The target is a transcriptional regulator from Paenibacillus with an XRE-family helix-turn-helix domain, and the sequence used here may be just one domain of the protein. Its binding site is a patch of helices and adjoining loops, and the binder is an antibody Fv.

Target sequence: MNATPAYLKNTLRSLRVRLGLSQKDAAKMLGISDATLRIWEEDSTKISQKKVWEIERIYYTKQDFIFFGPESAFSEILQRQAVLDKN

Starting antibody: VH: EVQLVQSGAEVKKPGESLKISCKGSGYTFTNSWIGWVRQMPGKGLEWMGVINPGNSDTRYSPSFQGQVTISADKSISTAYLQWSSLKASDTAMYYCARSKMYGLGGYPNFQFDVWGKGTTVTVSS VL: QSVLTQPPSASGTPGQRVTISCSGSSSNIGPTLVYWYQQLPGTAPKLFIYRQFFRPSGVPDRFSGSKSGTSASLAISGLRSEDEADYYCAAEDYSLETLVFGTGTKVTVL

A model of the two together, with the target as the first chain:
């Protein structure tokens, strides 16, 4: 099964901000602490599949369109893609 | 003003077919899900299903799967609820309601912020 | 078969706080979004709470929603006569992308 191209994906931080949710409100909706959500937004690699399903419903986004991994890695992927598109 | 205008009351006999309508106005019809909700006399609300009018993606409650047909005609901003053969137990109020689409991937949501006034359906011999 | 259970009735005098419970499960309220609807006699339902605890514009801030585990709650502070209505919770089933309504609670203002 082919992965969704990176430019169609969003990080947890971007999805939360797009919905206008504070970290506090989003953490409350997910049943986790603010600190846990901040950790997940920095690096979403180790989120359990059960919590991924909750994230899908709470952020209205199927996991195929969510980037899981370090936030900085995604930023680098997008920056690299922007350079290639200009060429 | 965003509105959902439902077709008028229906009095039918068991075995007859019926198609009731819900016309949206004041917004882009294909940017929202349309849901149908049944309320039997003196009873609570029951979710029947939803449709994305833009691509006809349709989801049914298990209790109503195969019992009704939900459809839409986006060219006239109208959704439909249809029975091929009515039963007396179909006597109820039927509401349509819309929810805005959010997110990526076309996920249905159930934040019904606009409701029609309902269509009363009476099925009796 | 998801069912959200509510008490059939609740009552209070003007100014009191009334709380309506909504009991669900790990397949609906636990992992999904919760909504509350008010239905005044003879009218269509109206959205009062969405995504657990947000209010649409025009809904008074004396209405508040909360969720804990597999249960949700609607609180009405400063009860007024116009709050006399039926209240329904609703939650999604995350695996089927379906909605389940609660059994409904009739609030009476004494």
């Amino acid at each position: 099964m082919n992965a969704t191209p990176a430019y169609l994906k969003n990080t947890l931080r971007s999805l939360r901000v797009r919905l206008g949710l504070s970290q506090k409100d989003a953490a409350k909706m997910l049943g986790i602490s603010d600190a846990t959500l901040r950790i997940w937004e920095e690096d979403s690699t180790k989120i359990s599949q059960k919590k991924v399903w909750e994230i899908e419903r709470i952020y209205y986004t199927k996991q195929d369109f969510i980037f899981f991994g370090p936030e900085s890695a995604f930023s680098e992927i997008l920056q690299r893609q922007a350079v290639l598109d200009k060429n | 003003e965003v509105q959902l205008v439902q077709s008028g009351a229906e009095v039918k006999k068991p075995g007859e077919s019926l198609k009731i309508s819900c016309k949206g106005s004041g917004y882009t019809f294909t940017n929202s899900w349309i849901g149908w909700v049944r309320q039997m006399p003196g009873k609570g609300l029951e979710w029947m299903g939803v449709i994305n009018p833009g691509n006809s993606d349709t989801r049914y409650s298990p209790s109503f799967q195969g019992q009704v047909t939900i459809s839409a005609d986006k060219s006239i901003s109208t959704a439909y609820l249809q029975w091929s053969s009515l039963k007396a137990s179909d006597t109820a109020m039927y509401y349509c309601a819309r929810s805005k689409m959010y997110g990526l991937g076309g996920y249905p949501n159930f934040q019904f912020d606009v409701w029609g006034k309902g269509t009363t359906v009476t099925v009796s011999s | 078969q998801s069912v959200l259970t509510q008490p059939p009735s609740a009552s209070g005098t003007p100014g009191q706080r009334v709380t309506i419970s909504c009991s669900g499960s790990s397949s609906n309220i636990g992992p999904t979004l919760v909504y509350w609807y008010q239905q005044l006699p003879g009218t269509a339902p109206k959205l009062f709470i969405y995504r657990q605890f947000f209010r649409p514009s025009g809904v008074p801030d004396r209405f508040s929603g909360s969720k804990s585990g597999t249960s949700a709650s609607l609180a009405i502070s400063g009860l007024r006569s116009e709050d006399e209505a039926d209240y329904y919770c609703a939650a999604e089933d995350y695996s089927l992308e379906t909605l389940v309504f609660g059994t409904g609670t009739k609030v009476t203002v004494l």

Residues are numbered sequentially along each chain, not by an antibody scheme. All structures and outcomes here are computed, so changes in binding are predictions rather than laboratory measurements.

In the starting model, the target's Tyr60 is surrounded by heavy-chain Tyr102, Tyr107 and Asn109 and light-chain Leu33 and Arg51. Light-chain Glu92 forms a salt bridge with the target's Arg57, while light-chain Phe53 and Phe54 cover a stretch of the target from Leu21 to Met29. Each round alters the baseline, the best design so far, and is compared with it.

Round 1 combines heavy-chain G103F with light-chain L33F and scores below the baseline. Gly103, in CDR-H3, only grazes the target's Arg18, Tyr60 and Thr61, while Leu33, in CDR-L1, rests against its Ile58 and Tyr60. The variant cannot be placed reliably on the target. Either new ring might crowd the area around Tyr60, but the pair does not reveal which is responsible.

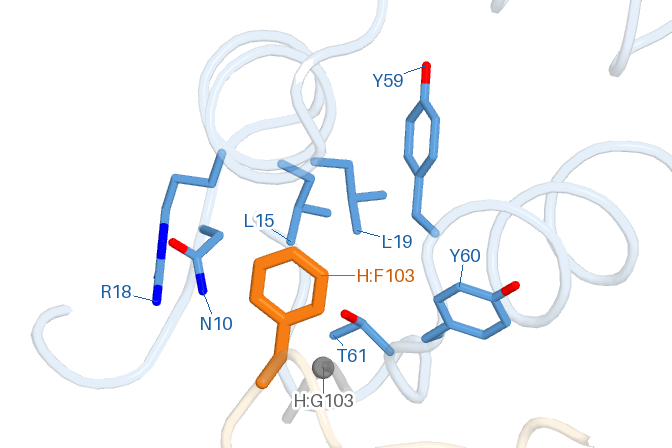
Heavy-chain G103F near the target's Arg18, Tyr60 and Thr61, with the old side chain gray, the new one orange and target residues blue. In every panel, a dashed line is a polar contact in that particular model; a bond that most other predictions lack is treated as absent in the text.

Round 2, light-chain F53Y with F54L, also scores lower. In CDR-L2, Phe53 lies against the target's Asp25, Lys28 and Met29, and Phe54 against its Leu21 and Asp25. One swap adds a polar hydroxyl and the other removes a flat ring. Either could disturb the fit, though the resulting model is too uncertain to show how.

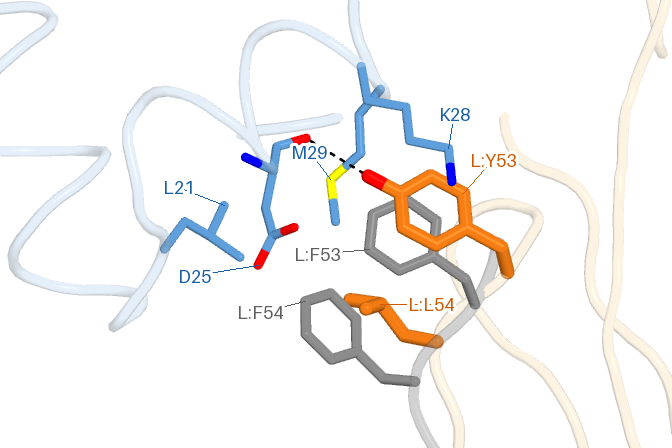
Light-chain F53Y and F54L with the target's Leu21, Asp25, Lys28 and Met29.

Heavy-chain L104P, in round 3, scores about level with the baseline and is not kept. Leu104 brushes several target residues, whereas proline settles against Thr61 and Phe65. Its compact nonpolar ring appears acceptable in CDR-H3 but brings no clear gain.

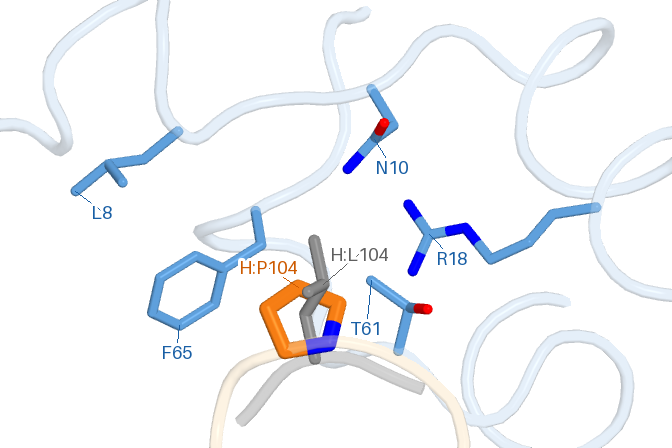
Heavy-chain L104P near the target's Leu8, Thr61 and Phe65.

Round 4 tries light-chain Y94I, and the score hardly moves. Tyr94, in CDR-L3, leans on the target's Trp53 and Arg57, and isoleucine keeps only the Arg57 contact. An aromatic ring therefore seems dispensable here, though the baseline retains it.

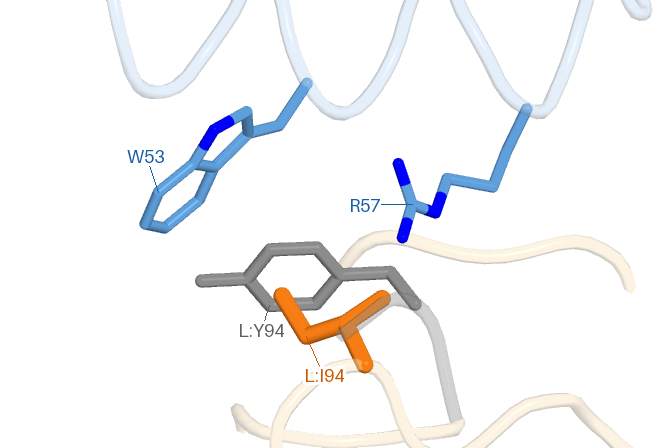
Light-chain Y94I beside the target's Trp53 and Arg57.

In round 5, heavy-chain G105D plus light-chain E92P scores below the baseline. Gly105 lightly touches the target's Lys62 and Phe65, so an aspartate might pair with the lysine, but no dependable binding mode emerges. Proline cannot make Glu92's salt bridge with the target's Arg57 and also restricts the backbone, a plausible but unisolated cause.

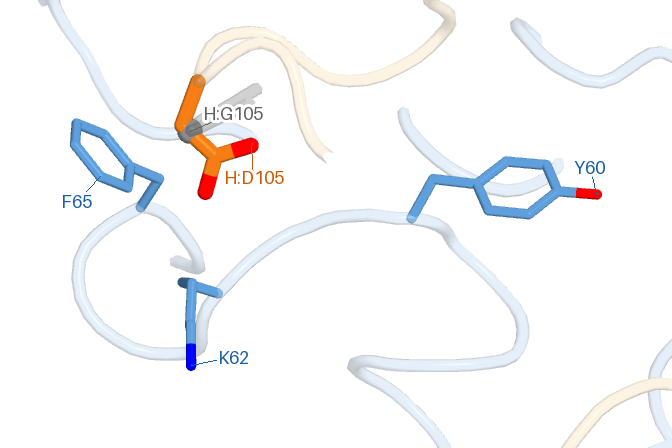
Heavy-chain G105D near the target's Tyr60, Lys62 and Phe65.

Round 6 pairs heavy-chain G103D with light-chain Y94D, and the score falls. Gly103 sits by the target's Arg18 and Tyr94 by its Arg57, yet adding acids near these arginines leaves the docking uncertain. Aspartate may be costly to bury, and it is a poor substitute for tyrosine against the target's Trp53.

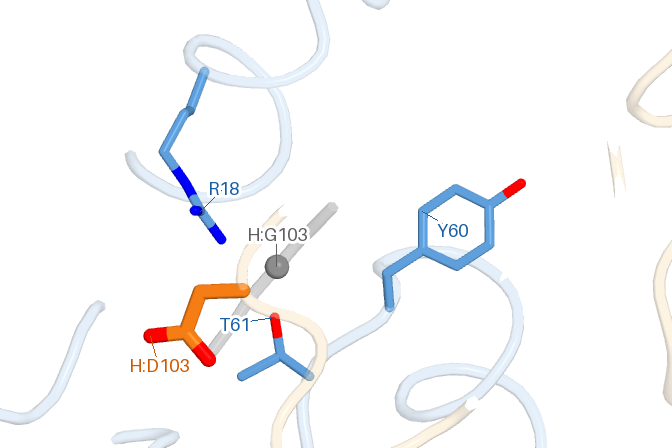
Heavy-chain G103D, laid onto the earlier design's pose, with the target's Arg18, Tyr60 and Thr61.

Round 7, heavy-chain Y102A, scores much the same as the baseline, which stays. Tyr102 contacts the target's Tyr60, and so does the much smaller alanine. The part of this CDR-H3 residue nearest the backbone may be all that the contact needs.

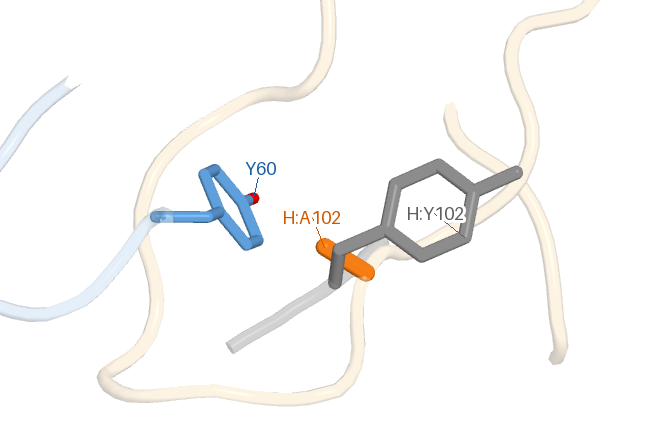
Heavy-chain Y102A next to the target's Tyr60.

Heavy-chain Q111E and light-chain Y94M, together in round 8, score above the baseline. Glu111, in CDR-H3, only skims the target's Tyr60, as glutamine did, and Met94 keeps tyrosine's contacts with the target's Trp53 and Arg57. Flexible methionine may fit that surface well, and glutamate may suit a target rich in basic residues. The unchanged contacts do not explain the gain or assign it to either swap. Both enter the new baseline.

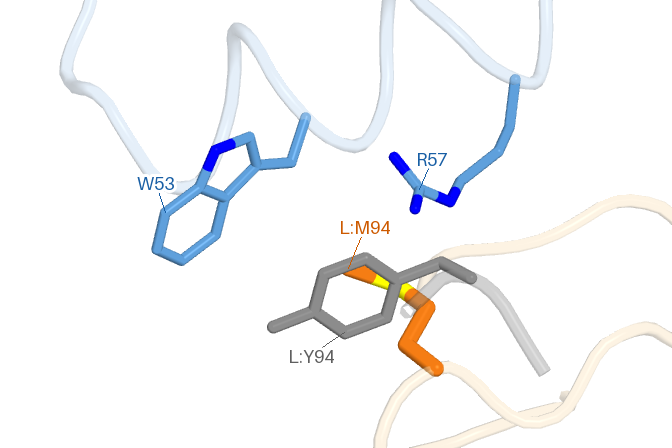
Light-chain Y94M against the target's Trp53 and Arg57.

Round 9 brings heavy-chain N109T and light-chain F53R, which score below this baseline. Asn109 lies against the target's Tyr60, and threonine would put a branched side chain there. Arginine in place of Phe53 could be drawn to the target's Asp25 but repelled by its Lys28. The model is too unsettled to separate these effects.

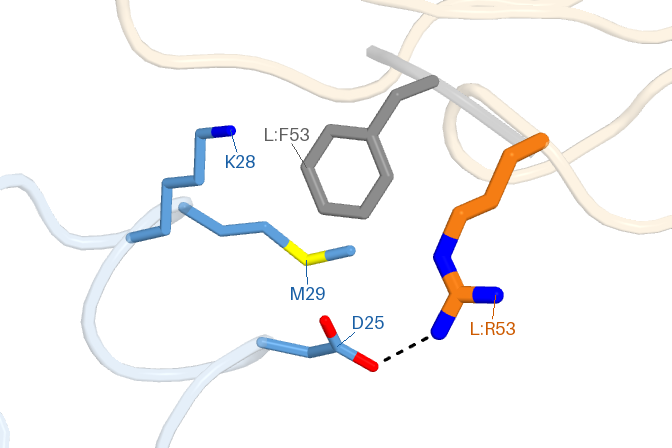
Light-chain F53R with the target's Asp25, Lys28 and Met29.

The score also drops in round 10, with heavy-chain G105F and light-chain E92T. Phenylalanine adds bulk where glycine just reached the target's Lys62 and Phe65, and threonine gives up the salt bridge to its Arg57. No reliable complex is predicted. As in round 5, both positions change together, so either or both may matter.

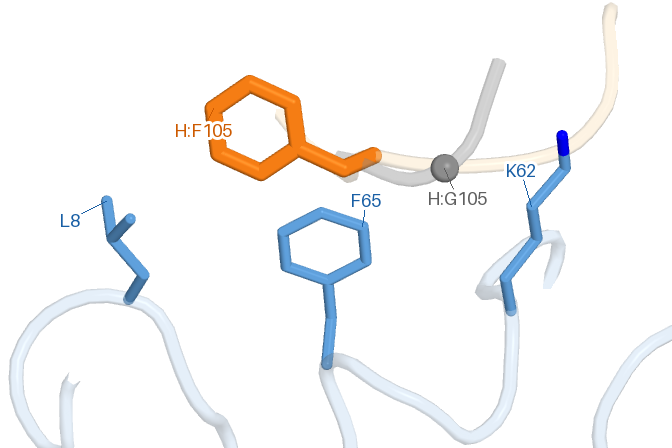
Heavy-chain G105F near the target's Leu8, Lys62 and Phe65.

Round 11 tests light-chain L33Y alone, and it scores below the baseline. Leucine's contacts with the target's Ile58 and Tyr60 give way to an uncertain placement. Tyrosine's shape or its hydroxyl may be a poor match for this largely nonpolar spot.

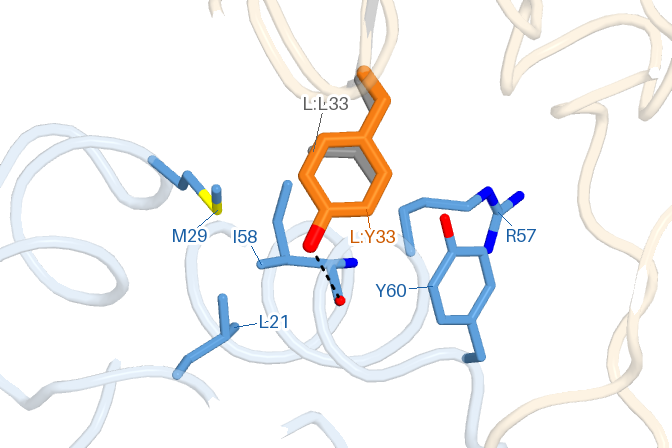
Light-chain L33Y among the target's Leu21, Met29, Arg57, Ile58 and Tyr60.

In round 12, light-chain L33W with R51S scores far below the baseline. Tryptophan enlarges the side chain facing the target's Ile58 and Tyr60, while serine shortens the CDR-L2 arginine that reaches its Met29. The antibody finds no convincing position, and this round alone cannot apportion the loss.

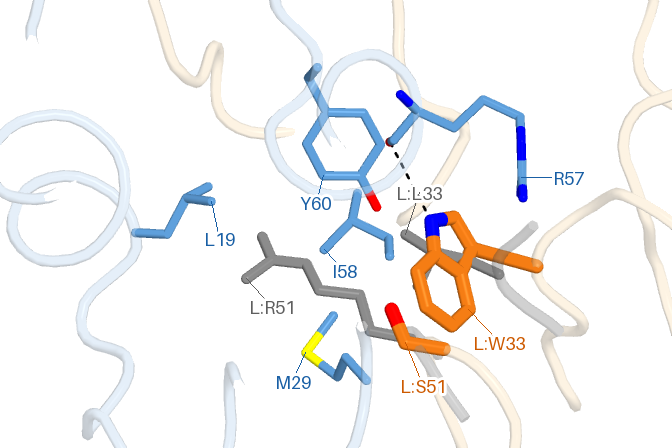
Light-chain L33W and R51S with the target's Leu19, Met29, Ile58 and Tyr60.

Round 13, heavy-chain L104G with light-chain Q52D, scores on a par with the baseline, and neither swap is kept. Glycine loses leucine's contact with the target's Phe65, while Asp52 in CDR-L2 grazes the target's Met29 just as glutamine did. Unless the effects cancel, neither side chain contributes much at this stage.

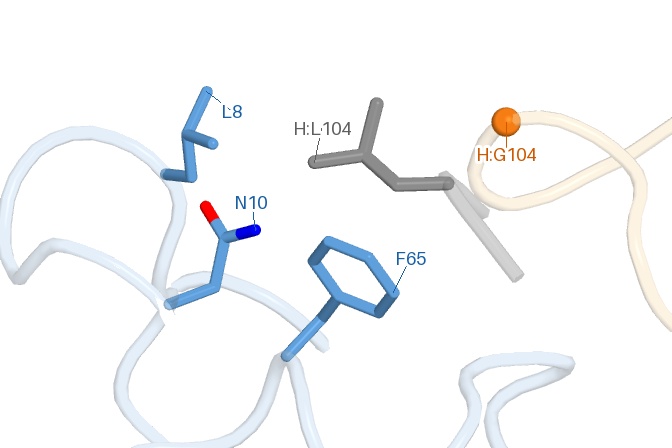
Heavy-chain L104G near the target's Leu8, Asn10 and Phe65.

Heavy-chain Y102S leaves the score essentially unchanged in round 14, so tyrosine stays. Tyr102 now rests on the target's Leu19 and Tyr60, which serine only brushes. Together with the alanine result, this suggests that the ring adds little to predicted binding.

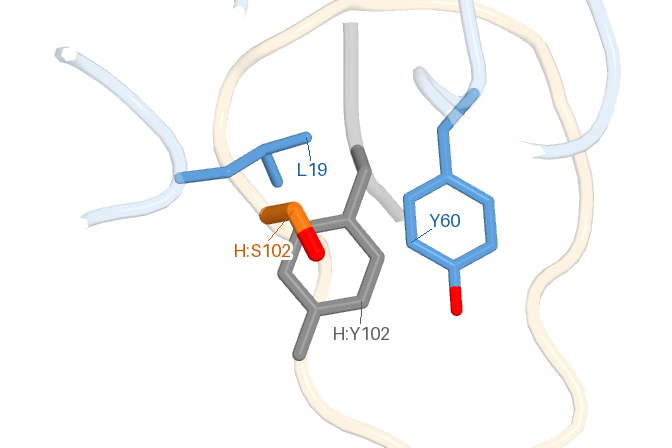
Heavy-chain Y102S beside the target's Leu19 and Tyr60.

Round 15 makes light-chain L33W by itself, and it scores far above the baseline. Tryptophan keeps leucine's contacts with the target's Ile58 and Tyr60, extends to its Leu21 and Met29, and hydrogen-bonds to the Ile58 backbone. The indole probably succeeds by combining a broad nonpolar face with a well-placed NH donor, which tyrosine cannot offer in the same geometry.

The surrounding interface shifts too. On the heavy chain, Asp57 gains a salt bridge with the target's Lys62, the Tyr102 backbone bonds to its Arg18, and Glu111 closes against its Tyr60. Light-chain Arg51 leaves the target's Met29, and light-chain Phe53 leaves its Asp25 and Lys28. Trp33 joins the baseline. Since round 12 differs from this design only by R51S, Arg51 appears essential when Trp33 is present.

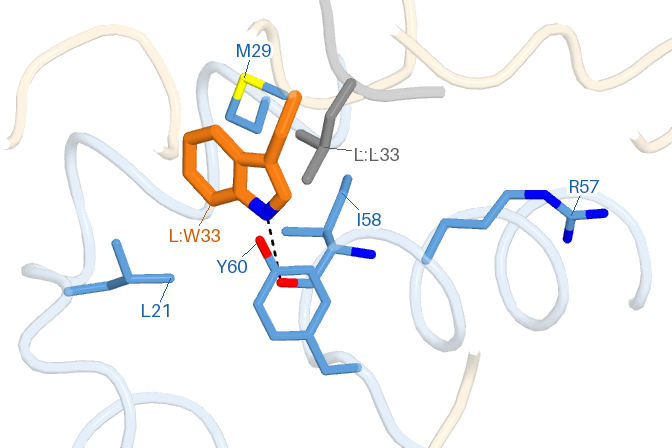
Light-chain L33W among the target's Leu21, Met29, Arg57, Ile58 and Tyr60.

Light-chain F53Y, in round 16, scores below the new baseline. Phe53 no longer has a stable target contact, and tyrosine merely grazes the target's Lys28. Further away, heavy-chain Tyr102 loses its backbone bond to the target's Arg18, and heavy-chain Leu104 loses the target's Leu8 and Phe65. The hydroxyl may nudge the whole antibody, although the local contacts do not show why.

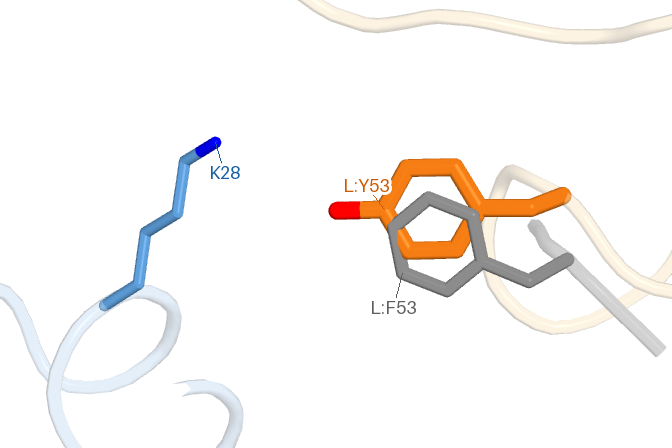
Light-chain F53Y near the target's Lys28.

Round 17 combines heavy-chain L104P and G106A and scores above the baseline. Proline keeps leucine's contacts with the target's Leu8 and Phe65, and alanine, like glycine, only skims its Tyr60 and Lys62. With the contacts unchanged, one possible explanation is that these less flexible residues steady CDR-H3. L104P alone was neutral in round 3, but in a different background, so neither swap can take sole credit. Both are kept.

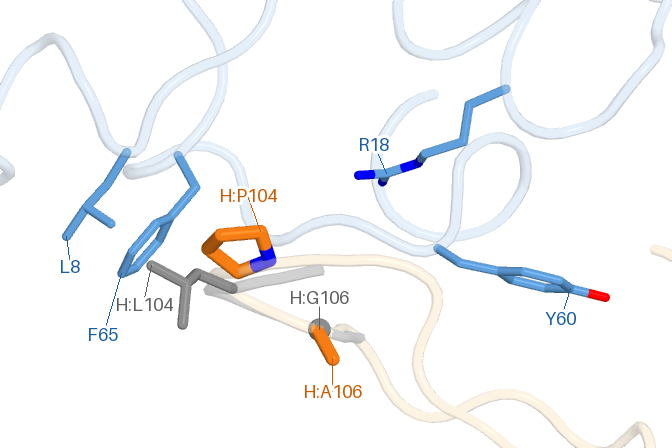
Heavy-chain L104P and G106A with the target's Leu8, Arg18, Tyr60 and Phe65.

This design is the best overall, scoring far above the start with a confidently predicted interface. It carries heavy-chain L104P, G106A and Q111E and light-chain L33W and Y94M.

Final antibody: VH: EVQLVQSGAEVKKPGESLKISCKGSGYTFTNSWIGWVRQMPGKGLEWMGVINPGNSDTRYSPSFQGQVTISADKSISTAYLQWSSLKASDTAMYYCARSKMYGPGAYPNFEFDVWGKGTTVTVSS VL: QSVLTQPPSASGTPGQRVTISCSGSSSNIGPTWVYWYQQLPGTAPKLFIYRQFFRPSGVPDRFSGSKSGTSASLAISGLRSEDEADYYCAAEDMSLETLVFGTGTKVTVL

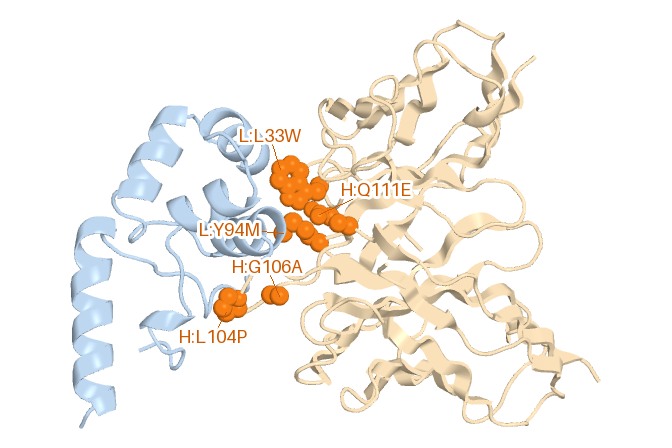
The final complex, with the target pale blue, the antibody pale orange and side chains that differ from the start as orange spheres.

For this target, the predictions favor a binder that encloses Tyr60 and fills the nonpolar surface beside it. The clearest preference is tryptophan at light-chain 33, covering the target's Leu21, Met29, Ile58 and Tyr60 and bonding to the Ile58 backbone. It needs light-chain Arg51, which in the final model contacts the target's Tyr60 and bonds to its Leu19 backbone. Light-chain Tyr35 and heavy-chain Glu111 hydrogen-bond to Tyr60, while heavy-chain Asn109 rests against it. Heavy-chain Tyr107, never varied, spans the target from Glu56 to Lys62.

Around this core, the models favor acids facing the target's basic residues, with light-chain Glu92 at Arg57 and heavy-chain Asp57 at Lys62. Nonpolar side chains suit the edges, where light-chain Met94 meets the target's Trp53, light-chain Phe54 its Leu21, and heavy-chain Pro104 its Leu8 and Phe65. Heavy-chain Gly105 and Tyr102 make hydrogen bonds through their backbones, and position 102 tolerates small side chains in the backgrounds tested.

The swaps to avoid are tyrosine at light-chain 33 or 53, and serine at light-chain 51 alongside Trp33. Bulky or acidic replacements for heavy-chain Gly103 and Gly105, and the loss of light-chain Glu92, also look unfavorable, though that evidence comes only from paired swaps.